Sequence changes in a minibinder against a Brevundimonas BLUF domain-containing protein

The target is a BLUF domain-containing protein from Brevundimonas.

Target sequence: MARSLERLAYRSRATVSVDSLLLIADVLAVSQRNNRRDGVSGALTYSDGVFFQVVEGYPEDLDRLLRRLSEDPRHSAITIVHRAPVAGRLFGEWSMTAPRIAPDLAPAMKKAVEESDIAPSLAIETLRRLATASPQAD

Starting binder sequence: GEEEEEKLEEFNEEIEEKIEELIEVLEEGIDEETLEEIVDIVIEIYKIIKKYPFPAGTYEFLGPDGKVYPSDEEGMDPIVQRVFNQ

Co-folded model of the target and the binder:
């Protein structure tokens, strides 16, 4: 069975009313636990009710991740903007990281997320740059 | 034909203009002052490529790193990777 490593990028809308910091921390902790178990790596960002997530793993594990996401009441309106085989991981150091984004950098990341349907590689690489500069949660 | 050549000329003019803009900003470096502008310009390049849906791999353009790339959405992947890894 010759399955290749894949990268998956998606947006979703938050459905819960808790404070953004608590929501992000909870999503991050759950993602880190599940991803560590499943050999998935990735990063996420959250702005204005929208999650953007990039994850890397094998197809079965990513399919299971998407099923869990579709059943998670904290997320809705899941939109996959990119899914493709890759030769290596961009976020392999983390089961999931949520970079701390300086206010001056937030507009760029938000705009890249908003246009991720036409420019998914831009959204992925912008997140990678910010994650590398300011990773959150060891 | 003549219509195809005119579209290619329009594409070359639009893409070269945006690539030149990108080069100028990249000379300043990627930081909190330039990142949004870089993101804007790259988005505009994607929109130009989408506006001119040539058959994949039939046309090429010069990227900001001096290398040649196919004029399609997959050709943008290595451009973006190199921009952010400089």
């Amino acid at each position: 069975m010759a399955r290749s490593l894949e990268r998956l990028a998606y947006r979703s809308r938050a459905t819960v009313s808790v404070d953004s910091l608590l929501l992000i921390a909870d999503v991050l902790a759950v993602s880190q636990r599940n991803n560590r178990r499943d050999g998935v790596s990735g990063a996420l960002t959250y702005s204005d009710g929208v999650f953007f997530q990039v994850v890397e793993g094998y197809p079965e594990d990513l399919d299971r991740l998407l099923r869990r996401l579709s059943e998670d009441p904290r997320h809705s309106a899941i939109t996959i903007v990119h899914r493709a085989p890759v030769a290596g991981r961009l976020f392999g150091e983390w089961s999931m990281t949520a970079p701390r984004i300086a206010p001056d950098l937030a507009p760029a990341m938000k705009k890249a997320v908003e246009e991720s349907d036409i420019a998914p590689s831009l959204a992925i690489e912008t997140l990678r740059r910010l994650a590398t500069a300011s990773p959150q949660a060891d | 034909g003549e219509e195809e050549e005119e579209k290619l000329e329009e594409f070359n003019e639009e893409i070269e203009e945006k690539i030149e803009e990108l080069i100028e900003v990249l000379e300043e470096g990627i930081d909190e002052e330039t990142l949004e502008e870089i993101v804007d310009i790259v988005i505009e390049i994607y929109k130009i490529i989408k506006k001119y849906p040539f058959p994949a791999g039939t046309y090429e353009f010069l990227g900001p790193d001096g290398k040649v790339y196919p004029s399609d959405e997959e050709g943008m992947d290595p451009i973006v990777q190199r921009v952010f890894n400089q």

Every gain, loss or lack of effect described here, like every structure, is computed rather than measured.

1. The first mutant carries P53->G, at a binder loop position with no persistent target contact. The change is predicted to diminish binding relative to the starting sequence, which remains the working design. G53 also stays clear of the target, so contacts do not explain the loss; glycine may loosen a loop that proline stiffens.

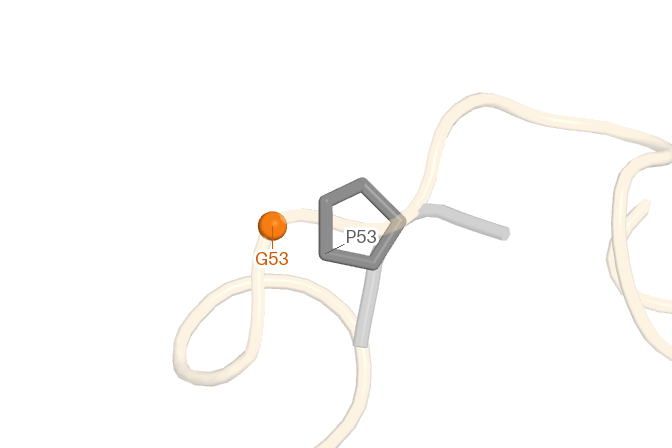
P53->G, with the old side chain in gray and the new residue in orange; target residues, blue in close-ups, are too distant to appear. Throughout, dashed lines are the polar contacts of just the one model drawn; a bond that most other predictions lack is treated as absent in the text.

2. In N12->K + E32->A + K50->R, binder N12 is off the interface in helix 1, while in helix 2, E32 lies against target D104 and L105, and K50 against target I118. This combination is predicted to diminish binding and is dropped. A32 and R50 keep those neighbours, and R50 adds a hydrogen bond to the backbone of target D117. Losses elsewhere may outweigh it: binder I30 gives up its backbone hydrogen bond to target R129, and binder L35 leaves target L105.

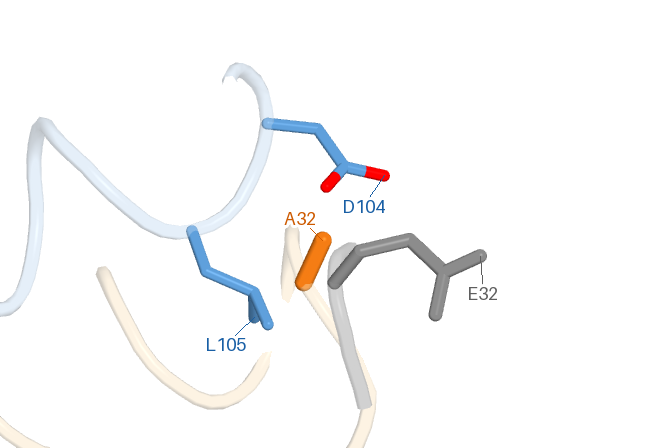
E32->A beside target D104 and L105.

3. D40->E + I43->M + D77->E lengthens interface side chains while preserving their charge. Binder D40 forms a salt bridge with target K111, I43 sits among target K111, E115 and L122, and D77 in helix 3 hydrogen-bonds to target S121. The mutant is predicted to diminish binding sharply and is discarded. No reliable bound arrangement emerges, which suggests that length or shape matters at one or more of these sites.

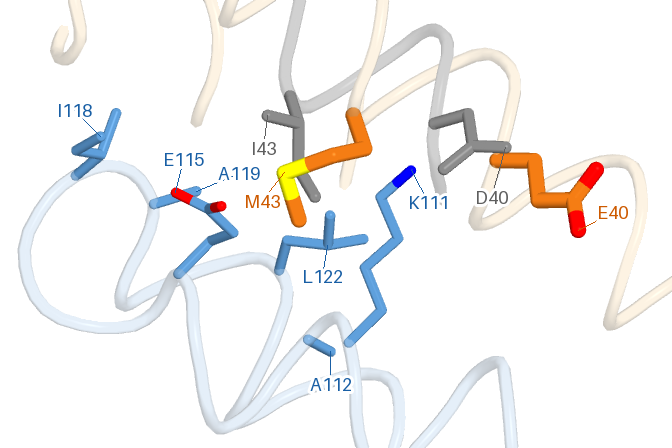
I43->M and D40->E, with target residues including K111, E115 and L122.

4. Before I30->K + E36->Q + V39->T, binder loop residue I30 touches target R129 and hydrogen-bonds to it through the backbone. E36 meets target A108 and forms a salt bridge with target K111, while V39 contacts target A112 and L122. Together the changes are predicted to diminish binding greatly, and none is kept. K30 has no lasting contact, Q36 only grazes target P107 and A108, and T39 retains just target L122. The lost contacts probably contribute, as may repulsion from binder E32, now near target D104.

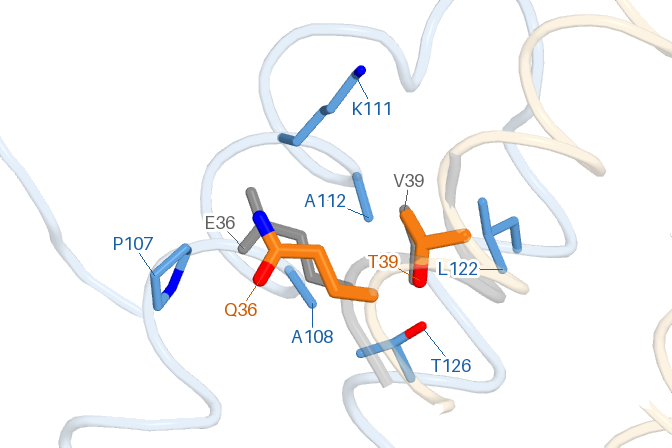
V39->T and E36->Q near target P107, A108, K111, A112 and L122.

5. F84->M replaces a binder helix 3 residue that rests against target L122, E125, T126 and R129, with a backbone hydrogen bond to R129. The change is predicted to boost binding, and this mutant becomes the working design. M84 keeps that bond and the contacts with target E125 and T126. Binder V80 now reaches target L122, and binder Q86 gains a backbone hydrogen bond to target R129 as binder I30 loses its own. Flexible methionine may let the helix settle more comfortably than the rigid ring does.

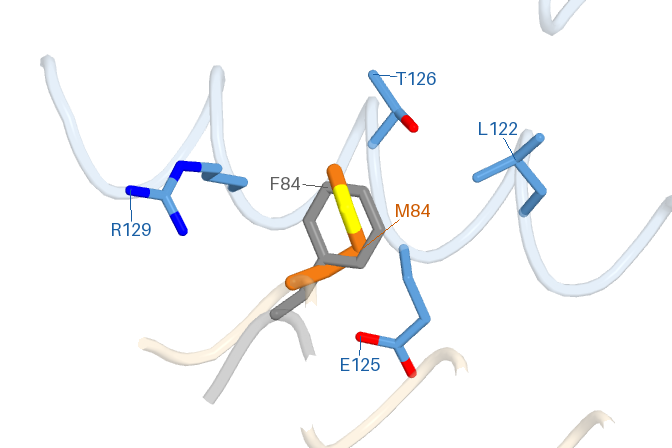
F84->M with target L122, E125, T126 and R129.

6. In E3->V + E32->S + K50->H, binder E3 has no regular target partner, E32 touches target L105 and the similarly charged D104, and K50 touches target I118. The set is predicted to boost binding and joins M84 in the working design. S32 preserves the packing and hydrogen-bonds to target D104, H50 still meets target I118, and V3 stays off the interface. Exchanging repulsion for a hydrogen bond is a plausible reason, although the serine is not tested alone.

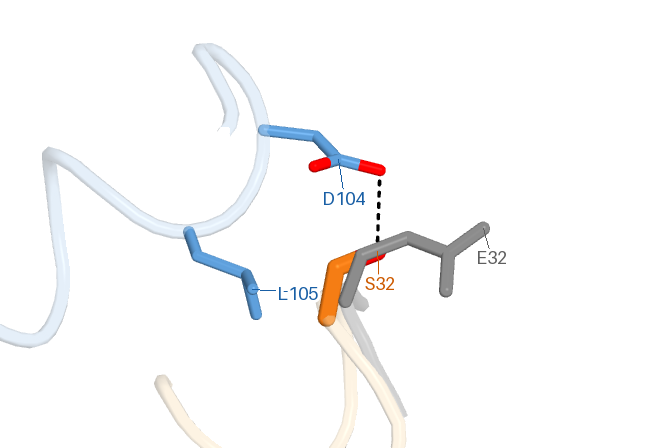
E32->S next to target D104 and L105.

7. Y46->N + V80->M + M84->K spans binder helices 2 and 3. Y46 covers target I118 and A119, V80 contacts target S121, L122 and E125, and M84 meets target E125 and T126 while its backbone bonds to target R129. These changes are predicted to diminish binding severely, so the working design stands. The mutant cannot be placed on the target with confidence. Losing nonpolar surface at 46 and 84 may be responsible, as may crowding at 80.

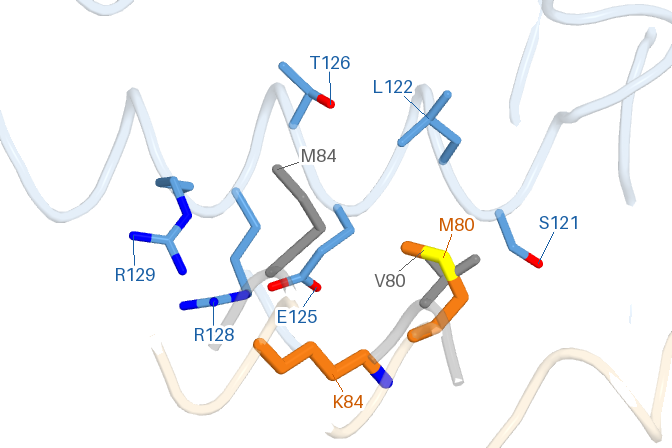
V80->M and M84->K, with target residues including L122, E125, T126 and R129.

8. S32->A + I43->F + D77->N alters the binder's hydrogen-bond partners for target D104 (S32) and S121 (D77), along with I43, which adjoins target K111, E115 and L122. The mutant is predicted to diminish binding markedly and is set aside. Its bound position is uncertain. Alanine lacks serine's hydroxyl, and phenylalanine may be too bulky at 43, but the effects cannot be separated.

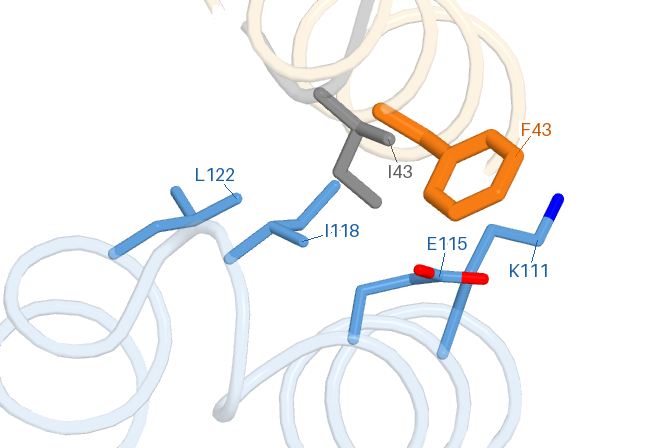
I43->F overlaid on the working design's pose, with target K111, E115, I118 and L122.

9. In Y46->H + K47->E + E73->T, each original binder residue borders target I118: Y46 also touches target A119, K47 leans on I118 alone, and E73 just brushes it and target D117. The combination is predicted to diminish binding steeply and is not adopted. No dependable complex is modelled. A smaller, more polar ring and a charge reversal may leave this nonpolar patch poorly covered.

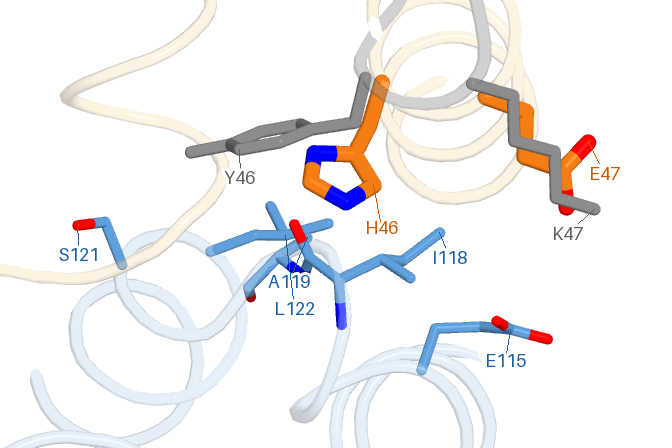
Y46->H and K47->E superimposed on the working design's pose, near target E115, I118 and A119.

10. V39->I + D40->P + I43->P falls in the middle of binder helix 2. V39 contacts target A112 and L122, D40 pairs with target K111, and I43 meets target K111, E115 and L122. Predicted to diminish binding greatly, the mutant is discarded. Its contacts cannot be assigned. Proline lacks the backbone amide hydrogen that a helix relies on, so distortion is likely, and little can be concluded about I39.

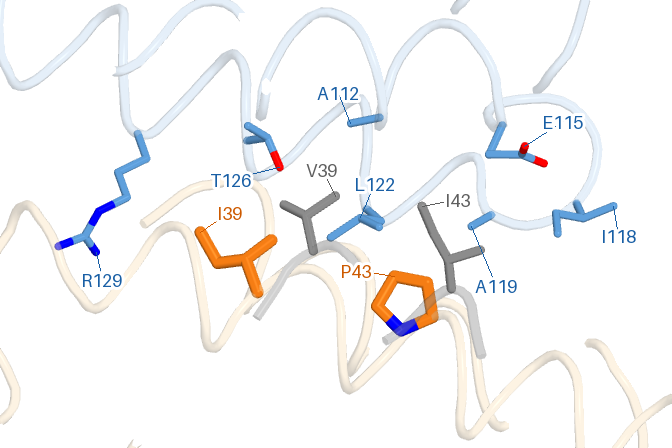
V39->I and I43->P placed on the working design's pose, with target residues including A112, E115 and L122.

11. For I43->T + E73->V + Q86->L, binder I43 starts against target K111, E115 and L122, E73 skims target D117 and I118, and the backbone of terminal Q86 hydrogen-bonds to target R129. The changes are predicted to diminish binding by a wide margin and are dropped. The binder shifts: T43 keeps only target E115, V73 has no stable contact, and L86 scarcely reaches target R129. Threonine may be too small and polar to fill isoleucine's place beside target L122.

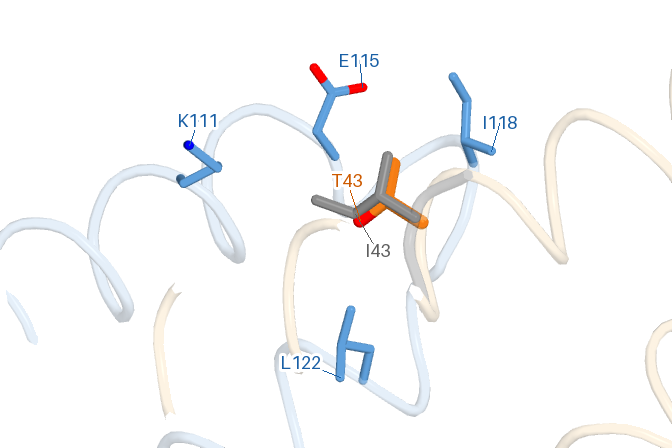
I43->T with target K111, E115, I118 and L122.

12. E36->R + D77->N + Q86->F affects the binder's polar links: the E36 salt bridge to target K111, the D77 hydrogen bond to target S121, and the Q86 backbone bond to target R129. This mutant is predicted to diminish binding strongly, leaving the working design unchanged. It has no trustworthy placement. Arginine facing target K111 could turn attraction into repulsion, though the other changes may contribute.

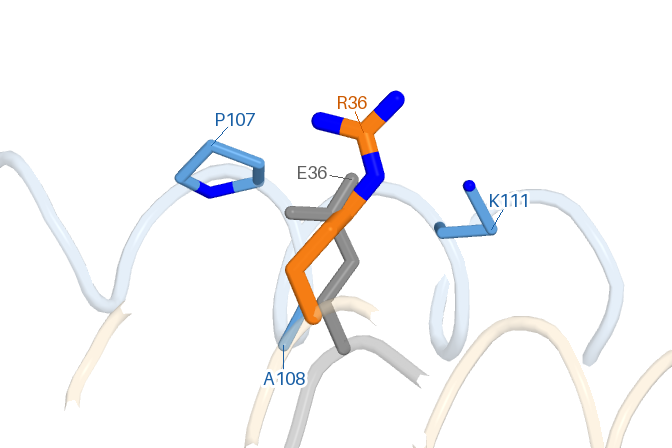
E36->R overlaid on the working design's pose, beside target P107, A108 and K111.

13. In I30->L + Y46->D + N85->T, binder I30 touches target R129, Y46 lies over target I118 and A119, and N85 hydrogen-bonds to target R128. The set is predicted to diminish binding heavily and is not retained. The bound geometry is unresolved, but a short, charged aspartate seems a poor substitute for an aromatic ring against nonpolar side chains.

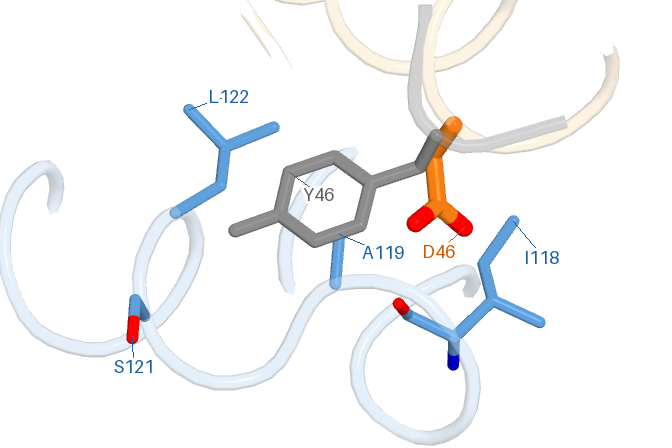
Y46->D superimposed on the working design's pose, with target I118, A119, S121 and L122.

14. L35->T + I43->Q + K47->L runs along binder helix 2, where L35 contacts target A108, I43 contacts target K111, E115 and L122, and K47 contacts target I118. Together they are predicted to diminish binding sharply, and the working design is kept. No convincing binding mode appears. Polar residues at 35 and 43 probably disrupt the helix's hydrophobic face, with leucine at 47 unable to compensate.

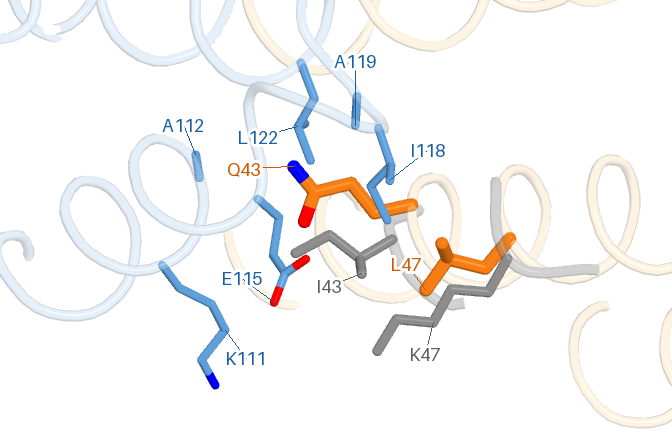
I43->Q and K47->L placed on the working design's pose, near target K111, E115, I118 and L122.

15. I19->M + E33->K + P78->A changes binder helices 1, 2 and 3, respectively, at positions without sustained target contact. The mutant is predicted to boost binding and becomes the working design. The new residues also stay off the interface. Elsewhere, binder D77 gains packing against target S121 and binder N85 adds a hydrogen bond to target E125, while packing is lost between binder V80 and target S121 and between binder Q81 and target E125. These exchanges do not clearly explain the gain. Removing proline may regularize helix 3, but no change is isolated.

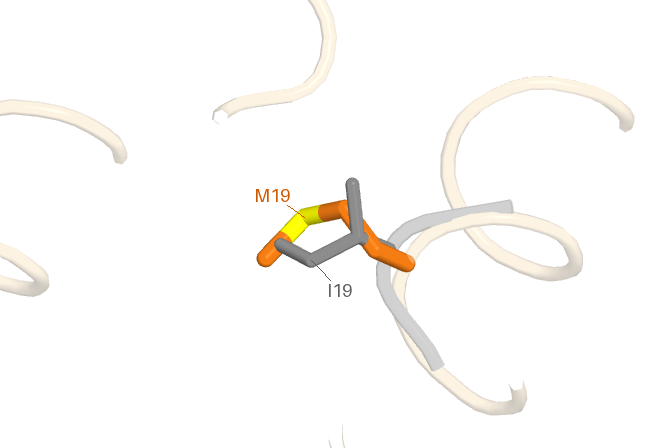
I19->M, with no target residue near enough to be drawn.

16. Before I30->A + V39->R + Q81->M, binder I30 rests on target R129, V39 nestles among target K111, A112 and L122, and Q81 lightly touches target E125. This combination is predicted to diminish binding severely and is discarded. The model offers no reliable complex. A long, positive arginine probably fits poorly in valine's space beside target K111.

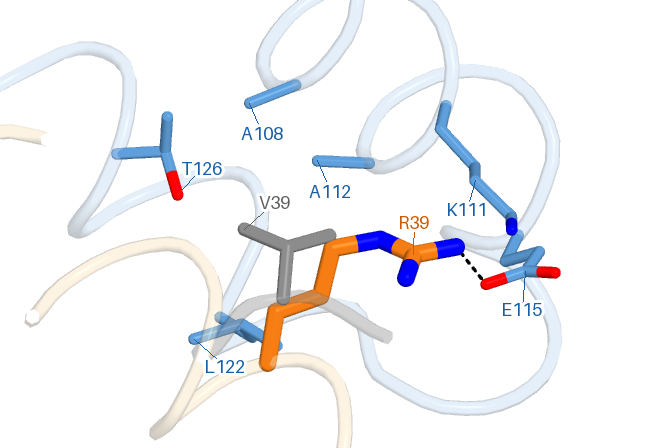
V39->R among target residues including K111, A112 and L122.

The best design overall carries E3->V + I19->M + E32->S + E33->K + K50->H + P78->A + F84->M. Together these changes are predicted to boost binding greatly over the start, and the interface is modelled with confidence.

Final binder sequence: GEVEEEKLEEFNEEIEEKMEELIEVLEEGIDSKTLEEIVDIVIEIYKIIHKYPFPAGTYEFLGPDGKVYPSDEEGMDAIVQRVMNQ

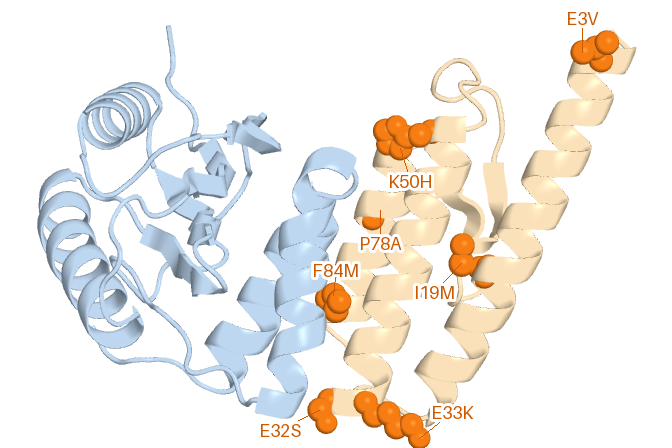
The final complex, with the target in pale blue, the binder in pale orange and side chains that differ from the start as orange spheres.

The predictions favor a binder whose helices 2 and 3 cover the target's nonpolar surface around L122. On helix 2, this means aliphatic side chains at L35, V39, V42 and I43, with aromatic Y46 and the long chain of K47 against target I118. On helix 3, V80 also reaches target L122, and methionine is preferred to phenylalanine at 84, the only gain traced to a single change. Polar links surround this core: binder S32 to target D104, binder D40 to target K111, binder D77 to target S121, binder N85 to target E125 and R128, and the binder's M84 backbone to target R129.

The predictions disfavor like charges facing target D104 or K111, proline within the binder's contact helices, and glycine at binder position 53. Every mutant that replaces binder V39, I43, Y46 or D77 is predicted to bind far more weakly. Those replacements all come with other changes, so the case for preserving each residue rests on the recurring pattern.